# Shaping an antibody Fv against a spore cortex-lytic protein

A strand tyrosine, offering both an aromatic face and a polar hydroxyl, is the most distinctive residue of the site considered here. The target is a spore cortex-lytic protein from Eubacteriales, possibly a single domain of it.

Target sequence: MPSQGYLFARVFTSDAMIPVEDATVTVTQISPEGLVELLAVWLTDESGKTDMLMVPTPDLAASQAPSEEQPFASVNITAEHPLYERIIVRDVQVFPNTVSEQELQLIPLNEFPEVWDQTESFDVPPQNL

Starting Fv: VH: EVQLVQSGAEVKKPGSSVKVSCKASGGSLNNLEFSWVRQAPGQGLEWMGAIFVIFDKTNYAQKFQGRVTITADESTSTAYMELSSLRSEDTAVYYCARNYGDRIYIFYWGQGTLVTVSS VL: NFMLTQPHSVSESPGKTVTISCTRSSGSIENSGVQWYQQRPGSAPTTVIYENDKRPSGVPDRFSGSIDSSSNSASLTISGLKTEDEADYYCQSNDGSKMIHVFGGGTKLTVL

In silico complex, binder last:
């Protein structure tokens, strides 16, 4: 029987954590065959939050300590909004029986002279449990 | 460190409703799930339902669907359980309980609230 | 939904070891995590084991938990029994797909 973890995102701008409503948040995963699989597409609410996605995770019985390895699923998350630079967060870890919150900070587009260069990409390691 | 403090005992007539409160204090704030669990005299623990506060999402045990309403006030860290159409069989101690950290299981328990349903 | 089945009662002498079982009727017990609660008469439950085998701070190390995936069961083991261990014990697990909680029927532990 596979395990499940849970994931949602919170989208904001600035260090004051100002929520970004109506941001498009996309969760994807690479299949074993190398294909991009779409797991969710959300719009953020007035608090900048998405709904919650249940993500299948590897069976705990197959991934035992003492190897110190914890079973998890990896997903990629993209956040987009017309007024902000798009961001992509790769290799977000989702652990079984755990609710993971991914915080996504968007940077406003205005005052950039080179608006055609609008994508930011990060390899941000997710925090473990 | 986390404390759950419930409202006081209540005596109710059949057919009425009761609303029990549970205020959380102490510990770090994270994903808040409040569960309500009841225990009739001489009986075991019976899960009634829960609210995941950040999503305003509730799940109820089938037995209580339609009679129980669980709500929460995030600003005061307080959960509420309202049980309607009370019967003598609803006489029980009602516990609130809370998850540990970001995990989805019951860990912290309130002191319990006795609700007595009698004519 | 699934059920968790516990023996109705167990008894053992002070200083001895007792094991209380908790068997899950459907779905794998190891994928959902098991908690154990102690309830002394007239008191609220308290957590003695969480995440199958972990003890909260303040719980004596004579309390231990384990999982047996072949029998789809969990066990609470109390060694060096003391009269203060006389209580009702409940196991609990989740339905991982629905975020619902299920309790076992409870086991009355008598220390004679």

Every structure and effect described here is predicted, and none is measured. Binder residues are marked HC (heavy chain) or LC (light chain), while unmarked residues belong to the target. Numbering runs sequentially along each chain and follows no antibody scheme.

## Trial 1: LC Met99

With leucine in place of LC Met99, the Fv is predicted to bind more strongly than the starting design. The start has no reliable pose, so its contacts are unknown. The new leucine, in CDR-L3, rests against Tyr6 and Met54. Its branched, less flexible side chain may settle more readily on the aromatic ring. The edit is kept.

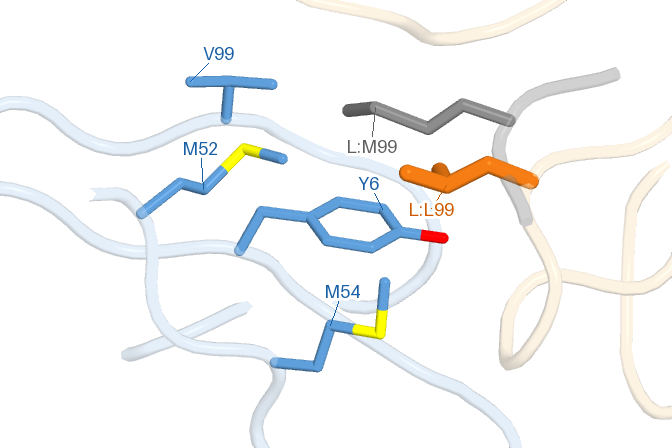
Leucine (orange) in place of LC Met99 (gray), with target Tyr6, Met52, Met54 and Val99 in blue. In every panel, a dashed line is a polar contact in that particular model; the text counts only contacts that most of the models share.

## Trial 2: HC Phe55 and Tyr105

This trial tests arginine in place of HC Phe55 and valine in place of HC Tyr105, and predicted binding is far looser than in the best design so far. The CDR-H2 phenylalanine lies against Phe8, Asp51 and Met52, whereas the CDR-H3 tyrosine only grazes Asn97. The variant has no dependable pose. Putting a charge on a largely nonpolar patch is a plausible cause, though the edits are not separated. Both are dropped.

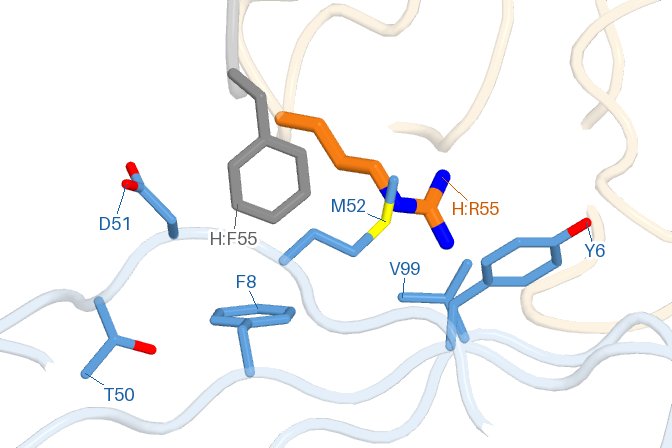
Arginine in place of HC Phe55, overlaid on the earlier pose, with target Phe8, Asp51 and Met52.

## Trial 3: LC Gly96

Swapping in leucine in place of LC Gly96 is expected to weaken binding. The CDR-L3 glycine hydrogen-bonds to Tyr6 through its backbone, and with leucine the Fv cannot be placed reliably. The added bulk may be hard to accommodate with the loops as they stand. Glycine stays.

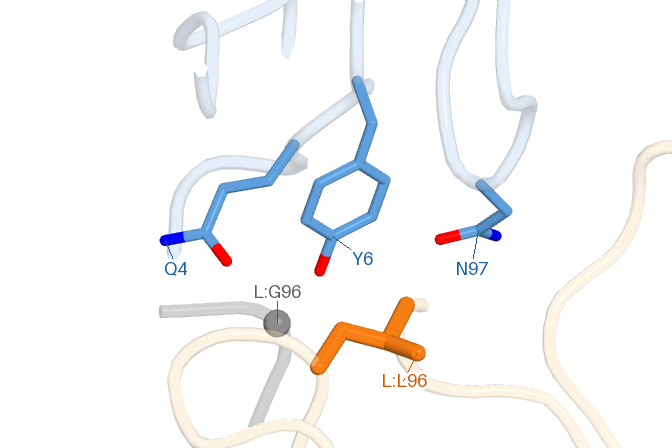
Leucine in place of LC Gly96, with target Gln4, Tyr6 and Asn97.

## Trial 4: HC Leu32, Phe55 and Arg103

The variant with phenylalanine in place of HC Leu32, leucine in place of HC Phe55 and glutamine in place of HC Arg103 is severely impaired in predicted binding. The original residues, one from each heavy-chain CDR, respectively touch Val99, cover the Phe8 patch and hydrogen-bond to Thr98. No trustworthy pose remains to show which change matters most, and all are discarded.

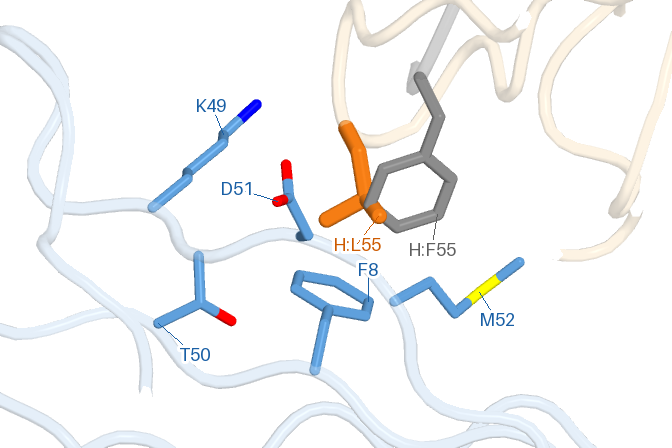
Leucine in place of HC Phe55, with target Phe8, Asp51 and Met52.

## Trial 5: HC Asp102 and LC Glu30

With tryptophan in place of HC Asp102 and serine in place of LC Glu30, the Fv is predicted to bind more strongly. In CDR-H3, the aspartate offers only a backbone hydrogen bond with Val99. Tryptophan preserves it and lays its broad ring against Phe8, Val99 and Glu101.

In CDR-L1, the glutamate sits near the likewise negative Asp59. Serine gives up packing against Ala61 but hydrogen-bonds to Asp59, keeping the backbone bonds with Leu60 and Ala61. Nearby, LC Asn31 gains a bond to the Pro2 backbone. Added packing and relieved repulsion may both help, and both edits are carried forward.

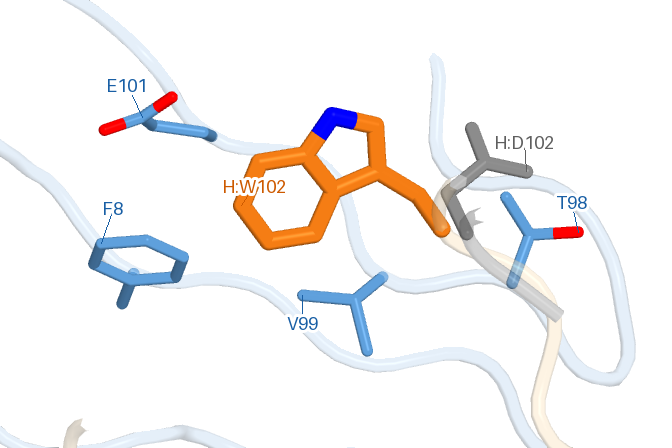
Tryptophan in place of HC Asp102, with target Phe8, Thr98, Val99 and Glu101.

## Trial 6: HC Phe55, LC Gly96 and LC Leu99

Under test are leucine in place of HC Phe55, arginine in place of LC Gly96 and glutamine in place of LC Leu99, and modelled binding is far looser. The edits remove the ring from the Phe8 patch and put polar groups at two positions that meet Tyr6. Lost nonpolar packing is a reasonable guess, but the variant's pose is too uncertain to confirm it. None is kept.

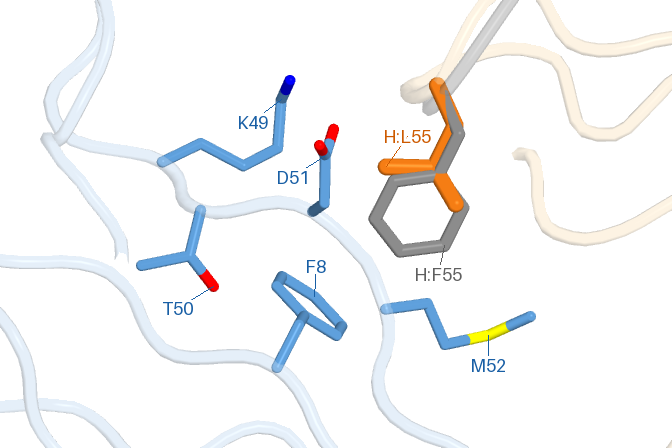
Leucine in place of HC Phe55, superimposed on the earlier pose, with target Phe8, Asp51 and Met52.

## Trial 7: HC Phe52, LC Ser30 and LC Leu99

Swapping in tryptophan in place of HC Phe52, arginine in place of LC Ser30 and valine in place of LC Leu99 leaves a weaker predicted binder. The CDR-H2 tryptophan reaches Tyr6, Met52 and Val99, where phenylalanine has no lasting contact, and valine still meets Tyr6. Arginine, however, loses serine's bonds to Asp59, Leu60 and Ala61 and merely brushes Leu60. Disturbing CDR-L1 may outweigh the new packing, although valine could also contribute. The set is dropped.

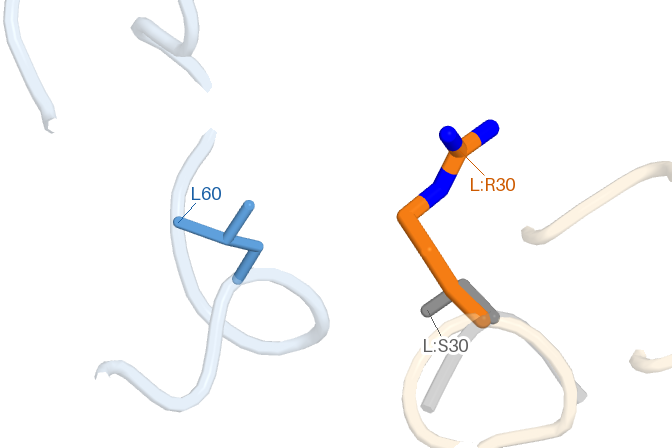
Arginine in place of LC Ser30 beside target Leu60, with the old binder laid onto the new pose.

## Trial 8: LC Ser30, Gly33 and Gly96

With glycine in place of LC Ser30, phenylalanine in place of LC Gly33 and leucine in place of LC Gly96, computed binding is stronger. LC Gly30 gives up the bonds to Asp59 and Ala61 but holds the one with Leu60. Where glycine hardly reaches Leu60, LC Phe33 in CDR-L1 presses against both Leu60 and Asn97, and its backbone bonds to Asn97. LC Leu96 adds packing with Gln4 and Asn97 while keeping the bond to Tyr6.

The same leucine is unfavorable alone in trial 3, so either its value depends on its surroundings or the other edits outweigh its cost. All three are kept.

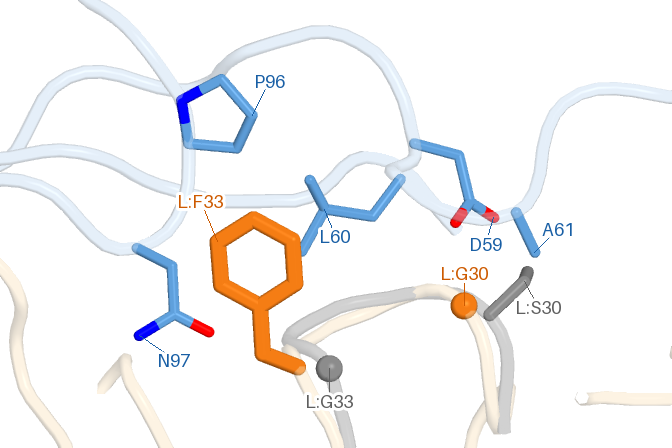
Glycine in place of LC Ser30 and phenylalanine in place of LC Gly33, with target Asp59, Leu60, Ala61 and Asn97.

## Trial 9: LC Asn31 and Ser32

Here the edits are serine in place of LC Asn31 and asparagine in place of LC Ser32, and predicted binding is far looser than in the best design so far. LC Ser31 retains a backbone bond to Ser3 but loses those to Pro2 and Asp59. Its shorter side chain probably cannot reach Pro2. LC position 32 only skims the target with either residue, though it could affect the shape of CDR-L1. Neither edit is retained.

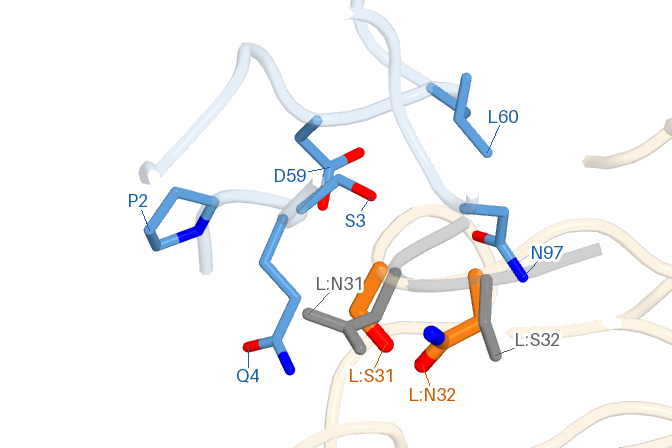
Serine in place of LC Asn31 and asparagine in place of LC Ser32, with target Pro2, Ser3, Asp59 and Asn97.

## Trial 10: HC Gly101, HC Arg103 and LC Gly30

Swapping in aspartate in place of HC Gly101, lysine in place of HC Arg103 and alanine in place of LC Gly30 is expected to strengthen binding. In CDR-H3, HC position 101 makes no consistent contact before or after, and lysine trades arginine's hydrogen bond to Thr98 for packing. Alanine keeps the Leu60 backbone bond and fits against Asp59 and Ala61. Replacing two glycines may also stiffen the loops. No single edit can take the credit, and all go forward.

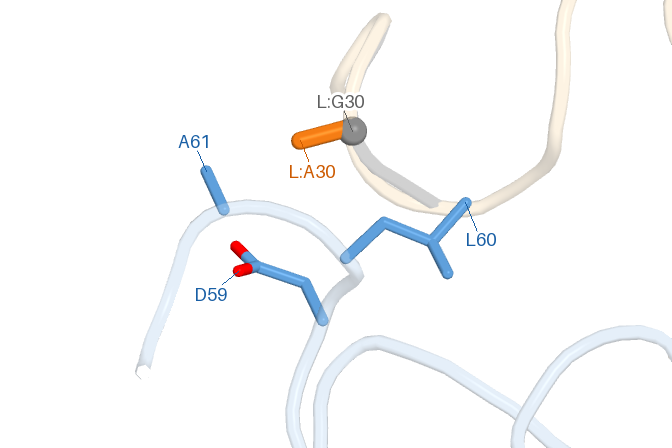
Alanine in place of LC Gly30, with target Asp59, Leu60 and Ala61.

## Trial 11: HC Lys103, LC Phe33 and LC Leu99

The variant with glycine in place of HC Lys103, leucine in place of LC Phe33 and tyrosine in place of LC Leu99 is greatly impaired in modelled binding. Glycine nearly abandons Thr98. Leucine still touches Leu60 and Asn97 but lacks the backbone bond to Asn97, and HC Ile104 loses its packing there too. Tyrosine reaches Met52 as well as Tyr6, apparently without making up for these losses. The edits are discarded.

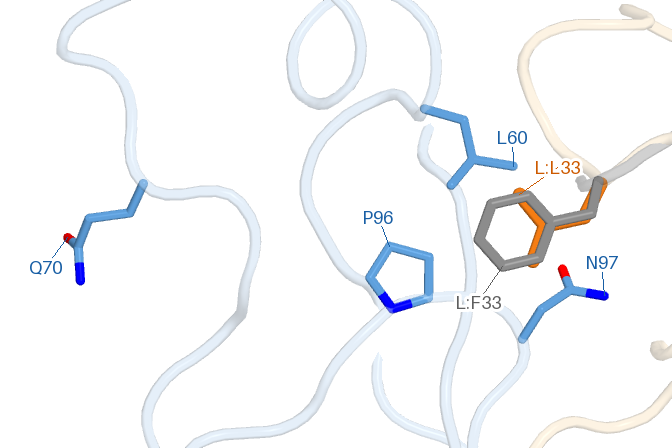
Leucine in place of LC Phe33, with target Leu60, Gln70, Pro96 and Asn97.

## Trial 12: LC Asn94 and Leu99

With threonine in place of LC Asn94 and tyrosine in place of LC Leu99, the Fv is predicted to bind more weakly. The CDR-L3 asparagine hydrogen-bonds to Asn97, while the shorter threonine finds no steady partner. Tyrosine, like leucine, rests on Tyr6. The lost bond is a likely cause, but tyrosine's bulk cannot be excluded. Both edits are dropped.

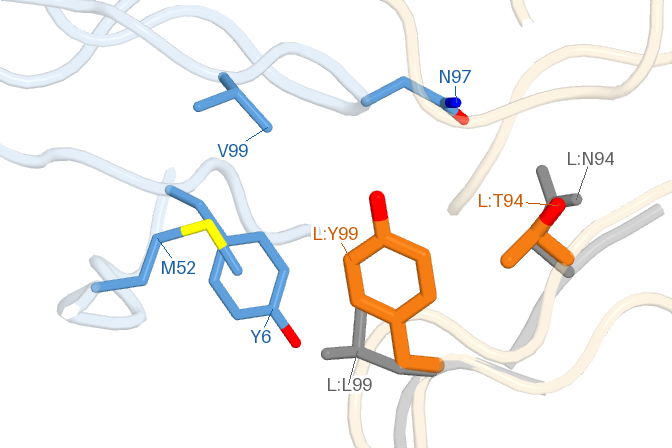
Threonine in place of LC Asn94 and tyrosine in place of LC Leu99, with target Tyr6, Met52 and Asn97.

## Trial 13: LC Glu51

This trial evaluates aspartate in place of LC Glu51, and computed binding is far looser. The CDR-L2 glutamate grazes Gln70, and aspartate grazes Asn97 instead. The larger changes lie elsewhere: LC Phe33 gains contact with Pro96 but loses its bond to Asn97, LC Ala30 loses its bond with Leu60, and HC Ile104 stops packing against Asn97. Glutamate's extra length may therefore support the neighboring loops, and it stays.

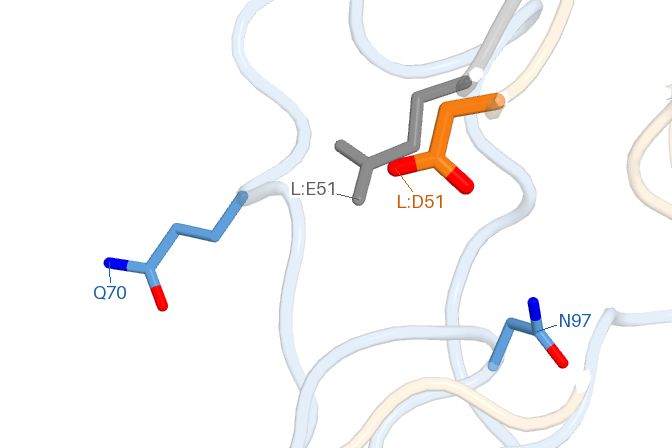
Aspartate in place of LC Glu51, with target Gln70 and Asn97.

## Trial 14: LC Ser32

Swapping in leucine in place of LC Ser32 leaves a much weaker predicted binder. Neither residue makes more than glancing contact. HC Lys103 gains a hydrogen bond to Thr98, but LC Phe33 loses its bond to Asn97. Together with trial 9, this suggests that CDR-L1 needs a small residue here to hold its shape. Serine is retained.

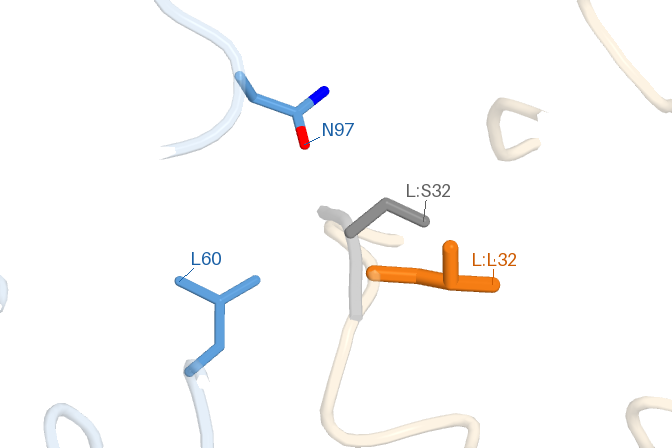
Leucine in place of LC Ser32, with target Leu60 and Asn97.

## Trial 15: LC Leu96

For the variant with tyrosine in place of LC Leu96, predicted binding is sharply impaired. Tyrosine preserves leucine's contacts with Gln4, Tyr6 and Asn97 and even adds a hydrogen bond to Asn97. Yet the LC Phe33 backbone bond to that residue disappears, so the larger ring may disturb a better arrangement. Leucine stays.

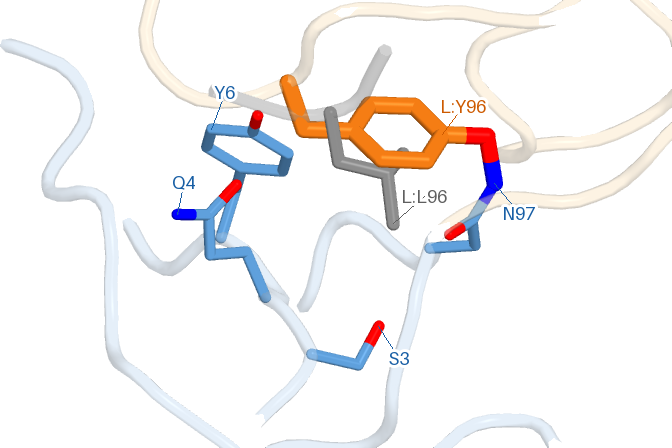
Tyrosine in place of LC Leu96, with target Ser3, Gln4, Tyr6 and Asn97.

## Trial 16: LC Leu99

With valine in place of LC Leu99, the Fv is expected to bind more weakly. Both side chains lean on Tyr6, so the direct contacts do not explain the difference. HC Ile54 gains contact with Lys49 while HC Ile104 loses its packing against Asn97, hinting that the shorter residue shifts the Fv. The edit is dropped.

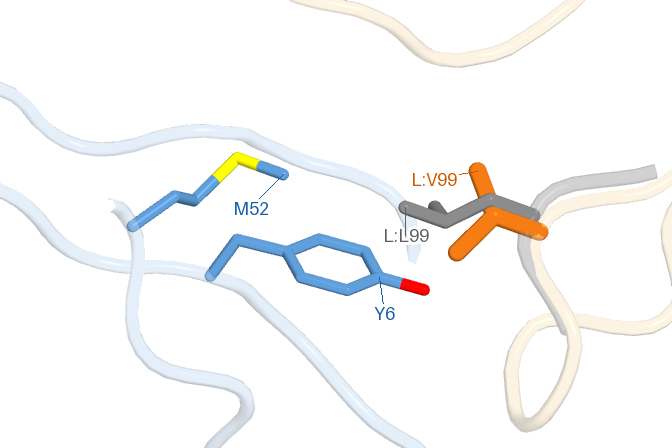
Valine in place of LC Leu99, with target Tyr6 and Met52.

## What the target wants

The best design overall comes from trial 10. It has a confidently modelled interface and is predicted to bind far better than the start. Its new residues are HC Asp101, HC Trp102, HC Lys103, LC Ala30, LC Phe33, LC Leu96 and LC Leu99.

Final Fv: VH: EVQLVQSGAEVKKPGSSVKVSCKASGGSLNNLEFSWVRQAPGQGLEWMGAIFVIFDKTNYAQKFQGRVTITADESTSTAYMELSSLRSEDTAVYYCARNYDWKIYIFYWGQGTLVTVSS VL: NFMLTQPHSVSESPGKTVTISCTRSSGSIANSFVQWYQQRPGSAPTTVIYENDKRPSGVPDRFSGSIDSSSNSASLTISGLKTEDEADYYCQSNDLSKLIHVFGGGTKLTVL

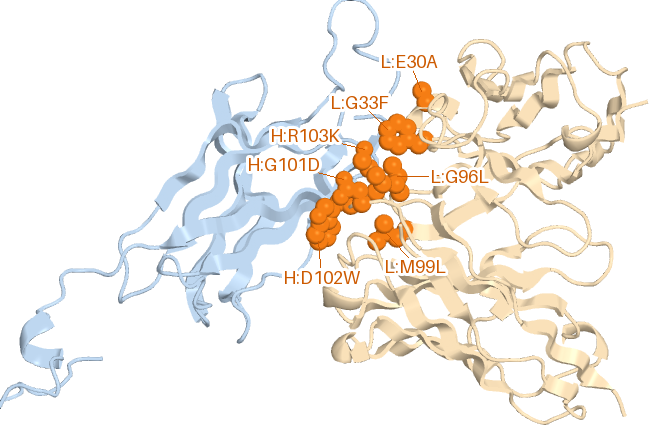
The final complex, with the target pale blue, the binder pale orange and side chains that differ from the start as orange spheres.

The predictions favor nonpolar cover for the target's strands. The aromatic HC Phe55 and HC Trp102 lie on Phe8, HC Leu32 meets Val99, and leucine is the preferred residue among those tried at LC position 99, against Tyr6. Beside this patch, HC Lys57 forms a salt bridge with Asp51.

They also favor surrounding Asn97, with packing from HC Ile104, LC Phe33 and LC Leu96, and hydrogen bonds from LC Asn94 and the backbones of HC Ile104 and LC Phe33. CDR-L1 fares best with small, uncharged residues at LC positions 30 and 32 and an asparagine between them to reach Pro2.

The predictions argue against extra bulk at LC position 32, tyrosine at LC position 96, and shortening LC Glu51 or LC Leu99. Replacing HC Phe55 or placing a charge at LC position 30 also looks unfavorable, though only combined edits support this. Above all, they favor preserving the backbone bond from LC Phe33 to Asn97, since every variant that loses it is predicted to bind far more weakly, whatever contacts it gains.